# A minibinder against UPF0235 protein DK847_02925

The target was UPF0235 protein DK847_02925, from Alphaproteobacteria.

Target sequence: MTTPLRPGKGGLLLTVRVTPKSSRDEVGGLHVAADGAVSLAVKVTAVPDKGRANKAVIETLAKACRMPKSAFQLVAGETERNKTILVTGNPAELEALIAGKVNAGKEN

Starting binder sequence: SNPEVRYRINLFSEEIEEIRREVRRARSEAERRRIKRRYKRNFRRAVRSFFSRFYSPGETRRITRNFMRRLERILSQ

Predicted starting complex, target first:
């Protein structure tokens, strides 16, 4: 599993690992868990209040992808750092957009 | 009224102004046109996809058209 993306209804499911209380909102590279699970790292300045952080994650992703917030829907992990977001749209276009963000955010 | 529908209508309405703001951040006219096209395409899809869960195809088309007219109007400013 080398991608945080998988097929979803009307688009793709994106797995995100959220770091709240960061110095800025940004999309990072890949986060790889101990079990090898891959997610897209997202840092938000919002406190870990579940409503605020969830809104900030969607806003951060939408801005990074230059897509409307309404294309992103939280479908799992409302109270957890690991979240699943349905991204509505053409899968090939979404894969290219997310892949571009992963590559730009890669750690050395 | 369905609270999920009411909430989402408000969200779409707020998003129109946010899209205007993001489009205005483009650094060139060519980039602005590309970004406008991406936002319009994906906003239309999101509106249509959501309202089709609750309304007939005809009603969904009408609602979507109205949101797109609002978006076009604000992007022309």
């Amino acid at each position: 599993m080398t991608t945080p993306l998988r097929p979803g209804k009307g688009g793709l499911l994106l797995t995100v690992r959220v770091t709240p209380k960061s110095s800025r909102d940004e999309v990072g590279g890949l986060h790889v868990a101990a079990d090898g699970a891959v997610s897209l790292a997202v840092k938000v300045t919002a406190v870990p209040d579940k409503g605020r952080a969830n809104k900030a994650v969607i806003e951060t992703l939408a801005k990074a992808c230059r897509m409307p917030k309404s294309a992103f829907q939280l479908v799992a992990g409302e109270t957890e750092r690991n979240k699943t977001i349905l991204v509505t749209g053409n899968p090939a276009e979404l894969e290219a957009l997310i892949a571009g963000k992963v590559n730009a955010g890669k750690e050395n | 009224s369905n609270p999920e529908v009411r909430y989402r209508i408000n969200l779409f309405s707020e998003e129109i102004e946010e899209i205007r703001r993001e489009v205005r951040r483009a650094r060139s006219e060519a980039e602005r046109r590309r970004i406008k096209r991406r936002y319009k395409r994906n906003f239309r899809r999101a509106v249509r996809s959501f309202f089709s869960r609750f309304y007939s195809p005809g009603e969904t088309r009408r609602i979507t058209r109205n949101f797109m007219r609002r978006l076009e109007r604000i992007l022309s400013q």

All structures and binding changes described here were computed, not measured.

## Helices 1 and 2 across the target surface

The predicted binding outcome for Arg8Ser + Glu15Trp + Tyr39Trp + Arg45Gln, compared with the starting binder, was a large loss. Binder Glu15, on helix 1, had hydrogen-bonded to target Ser70 and to the backbone of Lys69 and Ser70, while binder Arg8 only grazed Ser70. On helix 2, Tyr39 had covered target Arg66, Met67 and Pro68, and Arg45 had rested against target Thr88 and Gly89. The candidate had no reliable bound structure. Tryptophan cannot accept hydrogen bonds as a carboxylate does, which may have mattered, but the four mutations could not be separated.

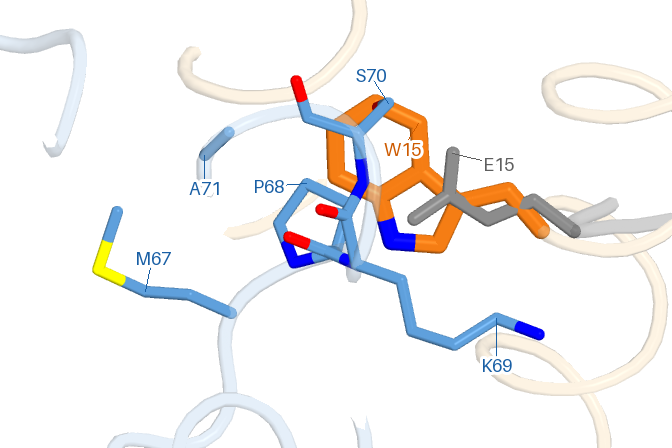
Glu15Trp overlaid on the earlier pose near target Pro68, Lys69 and Ser70, with the old side chain gray, the new one orange and target residues blue. In every panel, a dashed line is a polar contact in that particular model; the discussion ignores those that don't recur across predictions.

Modelled with the target, the Arg38Leu + Tyr39Arg + Arg41Glu + Phe43Trp candidate appeared to bind far more weakly than the starting design. Binder Arg38 had hydrogen-bonded to the backbone of target Cys65, Arg41 had formed a salt bridge with target Glu93, and Phe43 had lightly touched target Pro68 and Ser70. The new complex was too uncertain to read. Charge repulsion was a plausible contributor, since the mutations would put an arginine beside target Arg66 and a glutamate opposite target Glu93.

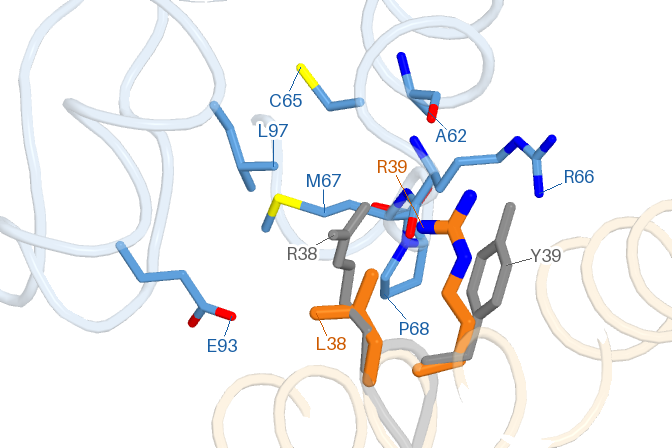
Arg38Leu and Tyr39Arg overlaid on the earlier pose, with target Cys65, Arg66, Met67 and Pro68.

According to the model, Glu15Phe + Arg38Asp + Tyr39Trp + Arg41Asp probably lowered affinity sharply from that of the starting design. It removed both binder side chains that had hydrogen-bonded to the target backbone, Glu15 and Arg38. It also enlarged the ring facing target Pro68 and reversed the charge facing target Glu93. Any of these changes could have accounted for the lack of a dependable binding mode.

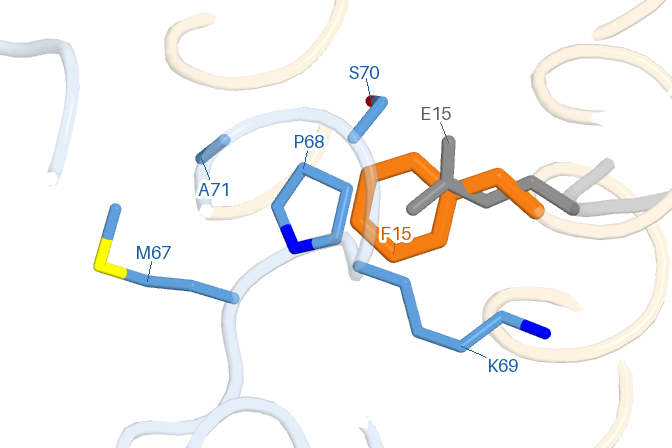
Glu15Phe overlaid on the earlier pose, with target Met67 through Ala71.

Carrying Ile35Leu + Arg41Tyr + Arg45Asn + Ala46Phe, the binder was predicted to be much weaker than the starting design. All four positions lay on helix 2, where Ile35 had packed against target Arg66 and Ala46 against target Ser70. The candidate could not be placed with confidence. A phenyl ring may have been too large for the space alanine occupied, although the salt bridge to target Glu93 was also given up.

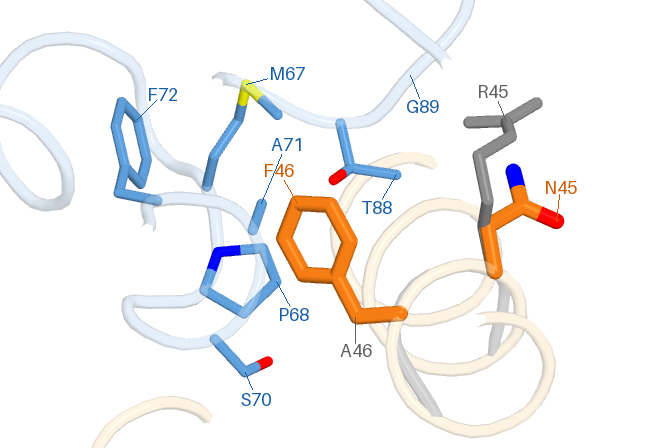
Ala46Phe and Arg45Asn overlaid on the earlier pose, with target Ser70, Ala71, Thr88 and Gly89.

For Glu18Thr + Glu22Tyr + Asn42Arg + Arg45Lys, the computed binding outcome against the starting design was a large loss. Binder Glu18 had paired with target Lys69, Glu22 had skimmed target Lys63, and Asn42 had sat against target Met67 and Pro68. No trustworthy complex emerged. A long, charged arginine may have fitted poorly against those two nonpolar residues, but it was not tested alone.

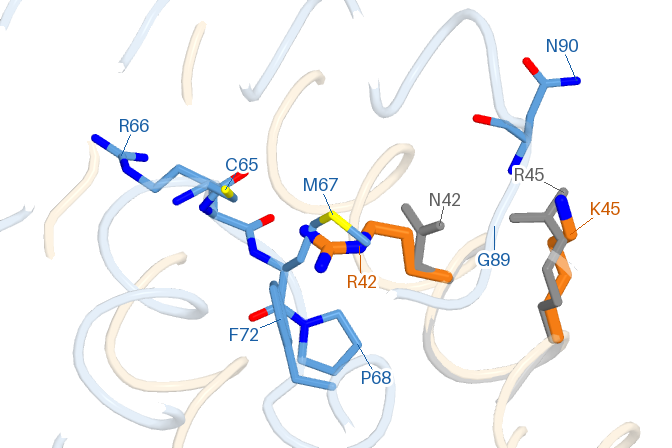
Asn42Arg and Arg45Lys overlaid on the earlier pose, with target Met67, Pro68, Gly89 and Asn90.

## Around target Pro68, Lys69 and Ser70

In the modelled complex, Leu11Thr seemed a far weaker binder than the starting design. Binder Leu11, on helix 1, had made no consistent target contact and the candidate's placement was uncertain, so contacts did not explain the result. Threonine is more polar than leucine and less favorable in a helix, and it may have unsettled the turn preceding binder Glu15.

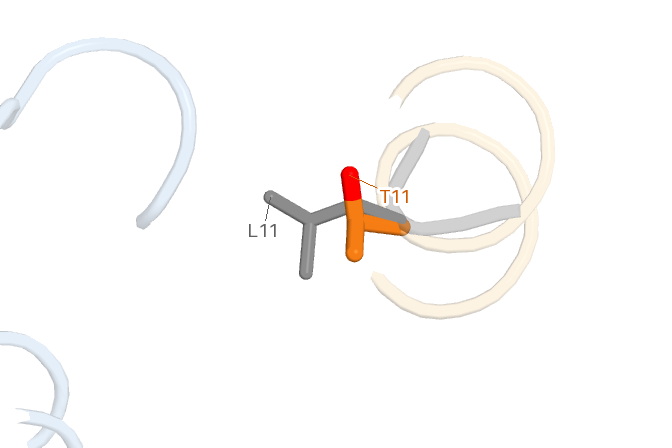
Leu11Thr overlaid on the earlier pose, with no target residue close enough to draw.

The model indicated that Phe43Leu probably cut affinity steeply relative to the starting design. Binder Phe43 had only brushed target Pro68 and Ser70, yet with leucine there was no credible bound arrangement. So light a contact hardly accounted for the loss, and the ring may instead have supported the packing of the binder's own helices.

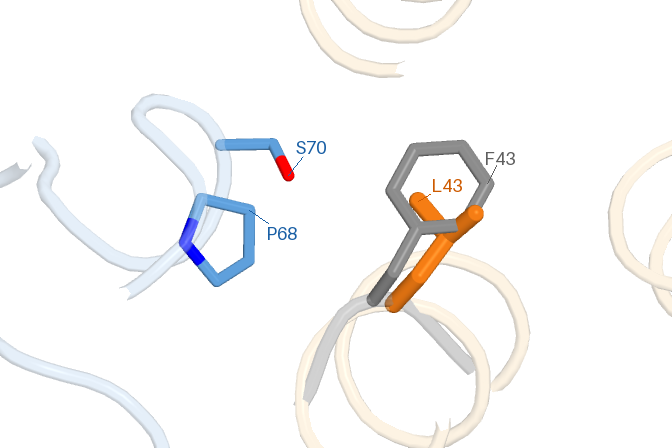
Phe43Leu overlaid on the earlier pose, with target Pro68 and Ser70.

With Ala46Arg, the binder was expected to be much weaker than the starting design, which remained the best design so far. The methyl group of binder Ala46 had lain directly against target Ser70, and the arginine candidate found no reliable fit. This single mutation suggested that the position had little room, consistent with the earlier candidate containing Ala46Phe.

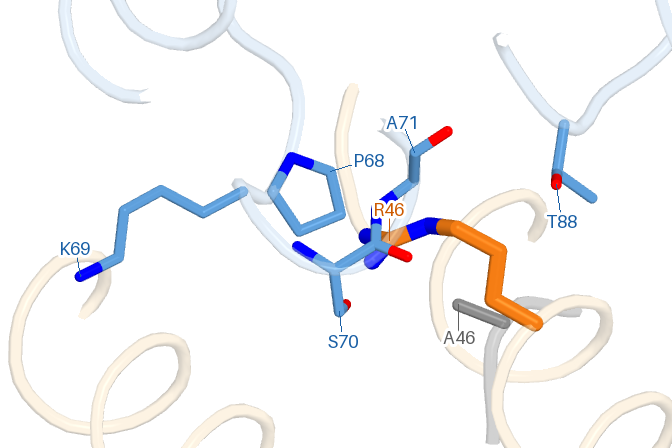
Ala46Arg overlaid on the earlier pose, with target Ser70, Ala71 and Thr88.

The predicted binding outcome for Glu15Asp, compared with the starting design, was a gain. Binder Asp15 kept the hydrogen bonds to target Ser70 and the Lys69 and Ser70 backbone, and it packed against Lys69 as well as Pro68 and Ser70. Nearby, binder Leu11 came to rest on target Ser70, and binder Glu14 gained a salt bridge with target Lys69. Carboxylates suit the exposed backbone amides at the start of a helix, such as the short one beginning at target Lys69. Aspartate offers that chemistry with one less methylene, which may have drawn helix 1 closer. The mutation was carried forward.

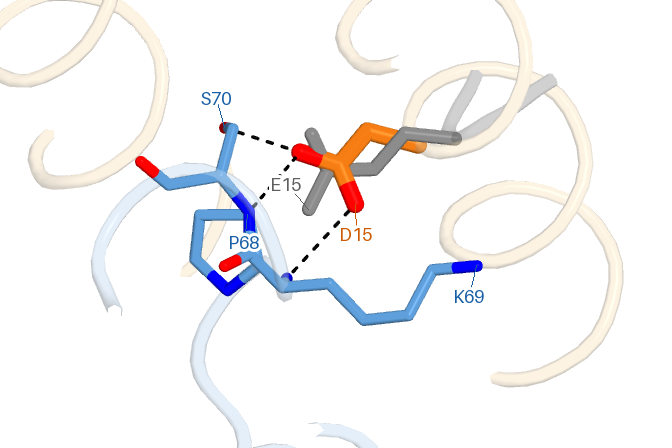
Glu15Asp with target Pro68, Lys69 and Ser70.

## Helix 2 and target Thr88 to Asn90

Modelled with the target, the Arg53Asn candidate appeared to bind more weakly than the best design so far. Neither residue at binder position 53 held a steady target contact. Binder Ala46 lost its packing against target Ser70, hinting at a shift of helix 2, but the cause was unclear.

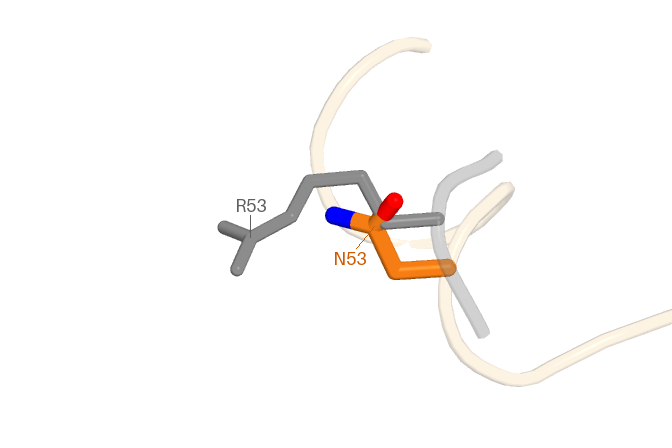
Arg53Asn, with no target residue close enough to draw.

Per the model, Arg45Trp probably lowered affinity relative to the Glu15Asp design. Binder Arg45 had packed against target Gly89 in that design, and tryptophan reached both Gly89 and Asn90. Binder Ala46, however, again parted from target Ser70. The bulky ring may have gained its loop contact at the expense of the neighboring fit.

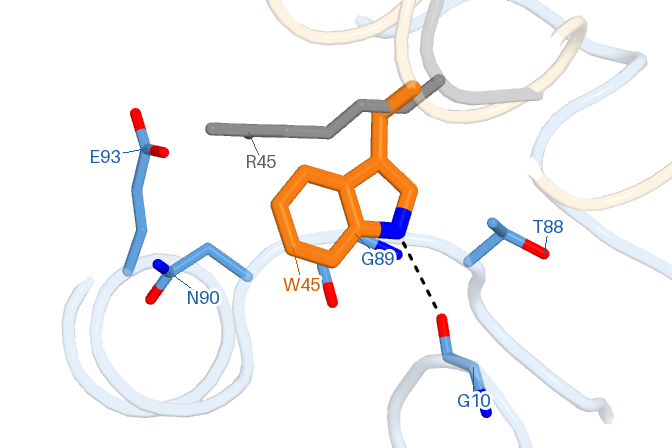
Arg45Trp with target Gly10, Thr88, Gly89 and Asn90.

Carrying Ser49Thr, the binder was predicted to be far weaker than the best design so far. Binder Ser49 had just reached target Thr88, and the candidate had no well-defined position on the target. Threonine's extra methyl group may have crowded that spot or strained helix 2, though the contacts did not establish either.

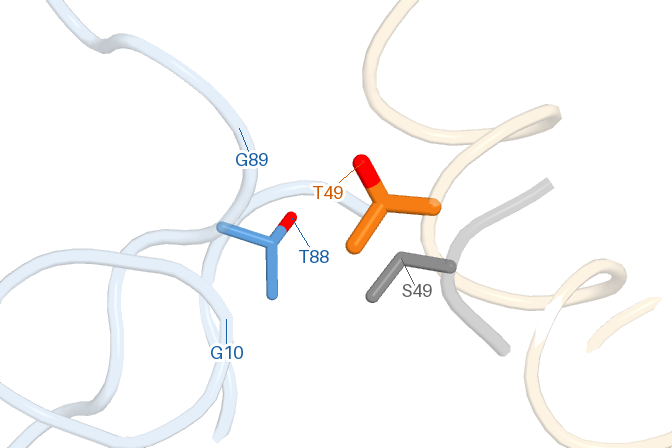
Ser49Thr with target Gly10, Thr88 and Gly89.

For Phe12Met + Asn42Ser + Arg45Trp + Arg53Asn, the computed binding outcome against the Glu15Asp design was a large gain. Like their predecessors, binder Met12 packed against target Ser70 and binder Ser42 against target Met67 and Pro68. Binder Trp45 now lay across target Thr88, Gly89 and Asn90 and hydrogen-bonded to the backbone of target Gly10. Binder Asn53 hydrogen-bonded to target Lys9. Elsewhere, binder Leu11 added a contact with target Lys69, and binder Ala46 moved from target Ser70 to Ala71.

Arg45Trp and Arg53Asn had each been unfavorable alone, so their effects evidently depended on context. The smaller serine and more flexible methionine may have let the binder settle where the indole could both cover one target loop and donate a hydrogen bond to another. No single mutation could be credited, and all four were carried forward with Glu15Asp.

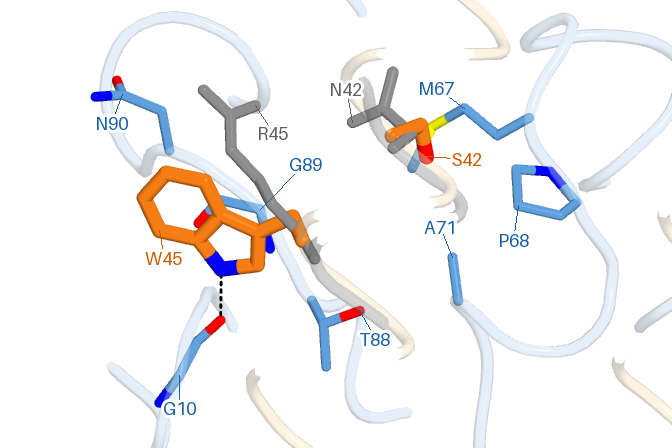
Arg45Trp and Asn42Ser with target Gly10, Met67, Pro68, Thr88, Gly89 and Asn90.

In the modelled complex, Ala46Glu seemed a far weaker binder than the new best design so far. Glutamate kept alanine's contact with target Ala71, touched target Ser70 and hydrogen-bonded to target Thr88. However, binder Leu11 and Glu14 both lost hold of target Lys69, binder Ser42 left target Pro68, and binder Arg25 came near the like charge of target Lys63. The larger side chain apparently displaced the binder, in keeping with the other replacements of Ala46.

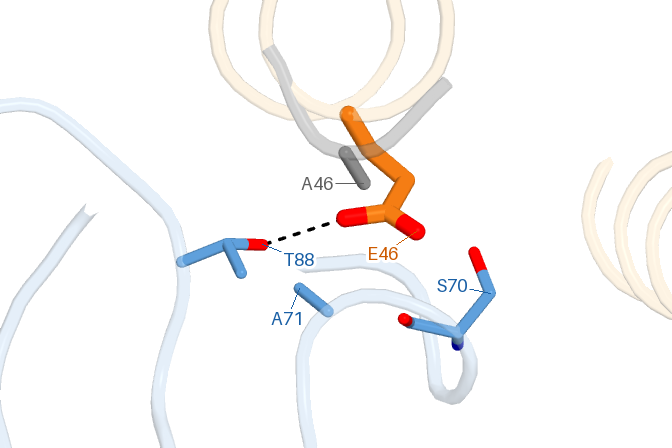
Ala46Glu with target Ser70, Ala71 and Thr88.

## The Lys69 face and outlying positions

According to the model, Glu18Asp probably left affinity about level with the best design so far. Binder Glu18 had only grazed target Lys63 in that design, whereas aspartate formed a salt bridge with target Lys69. Binder Tyr39 meanwhile lost its packing against target Pro68. The changes may have offset each other, or a lysine already paired with binder Glu14 may have had little more to offer. The mutation was not kept.

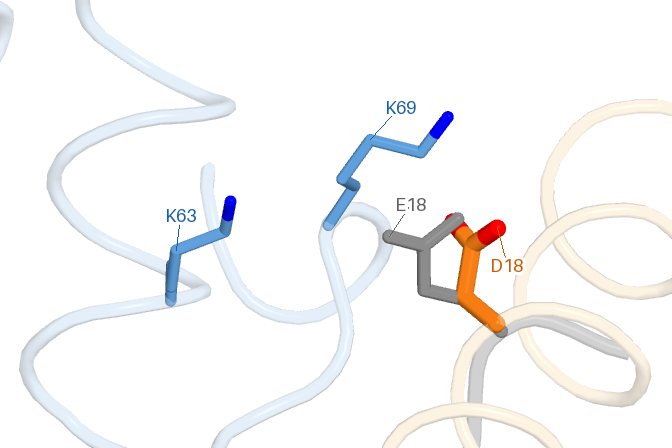
Glu18Asp with target Lys63 and Lys69.

With Ser76Ala, the binder was expected to bind about as well as the best design so far. Position 76 lay on binder helix 3, where neither serine nor alanine made lasting contact with the target, which probably explained the indifference. Serine was retained.

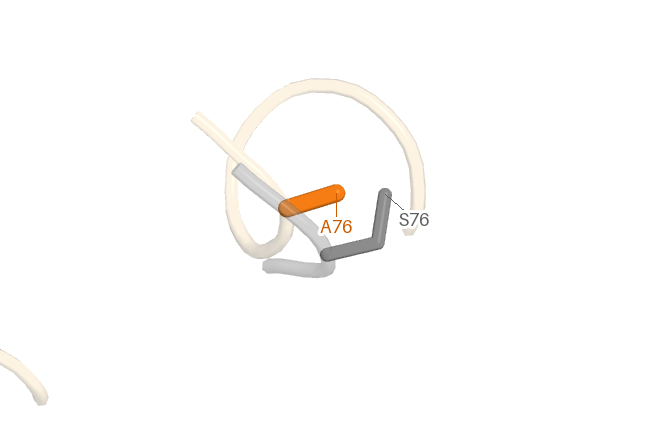
Ser76Ala, with no target residue close enough to draw.

The predicted binding outcome for Leu11Phe + Glu31His + Tyr39Met + Phe43Trp, compared with the best design so far, was a large loss. Binder Leu11 had packed against target Lys69 and Ser70, Glu31 had paired with target Arg66, and Tyr39 and Phe43 had both met target Pro68. No convincing complex resulted. Added bulk, the missing salt bridge or the loss of the tyrosine ring could each have contributed, and none of the mutations was kept.

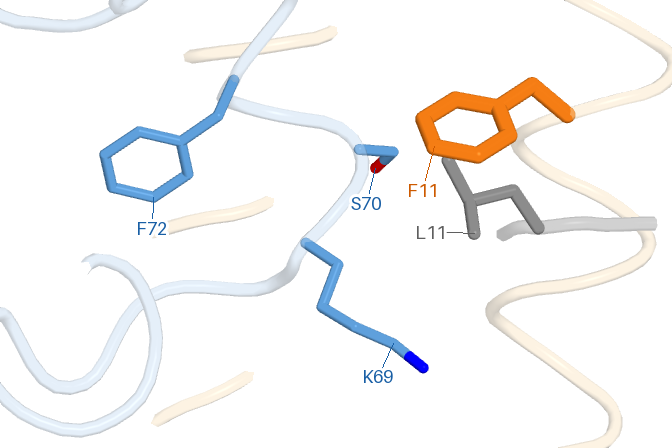
Leu11Phe with target Lys69, Ser70 and Phe72.

## The interface as a whole

The best design overall carried Phe12Met + Glu15Asp + Asn42Ser + Arg45Trp + Arg53Asn. It had a confidently modelled interface and was predicted to bind far better than the starting design.

Final binder sequence: SNPEVRYRINLMSEDIEEIRREVRRARSEAERRRIKRRYKRSFRWAVRSFFSNFYSPGETRRITRNFMRRLERILSQ

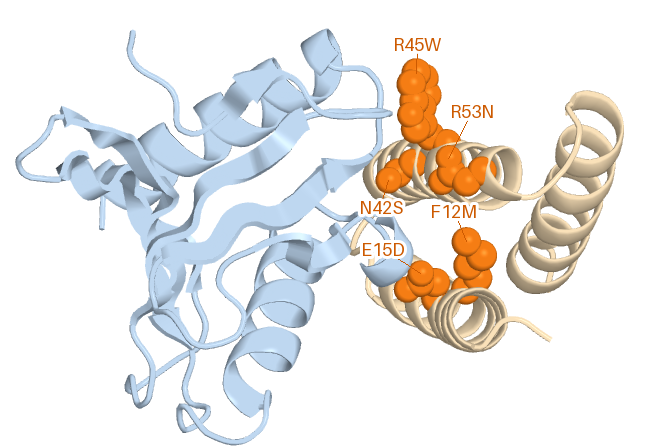
The whole final complex, with the target pale blue, the binder pale orange and side chains that differ from the start as orange spheres.

On binder helix 1, the predictions favored a short carboxylate at position 15, facing the backbone of target Lys69 and Ser70. This was the only gain traced to a single mutation. Binder Leu11 and Met12 packed alongside it, Glu14 paired with target Lys69, and Arg8 hydrogen-bonded to the backbone of target Ser70.

On helix 2, the favored design kept aromatic Tyr39 and Phe43 against target Pro68, Ile35 against target Arg66, and Arg38 at the backbone of target Cys65. Binder Glu31 and Arg41 complemented the charges of target Arg66 and Glu93, respectively. Binder Trp45 and Asn53 extended the interface to the target's loops, but were favored only in the combination that included Met12 and a small Ser42.

The predictions argued against enlarging binder Ala46 and against Leu11Thr, Phe43Leu and Ser49Thr, even though those last three positions had shown little target contact when mutated. Aromatic residues at position 15 and acidic ones at position 41 also looked unfavorable, although that evidence came only from combined mutations.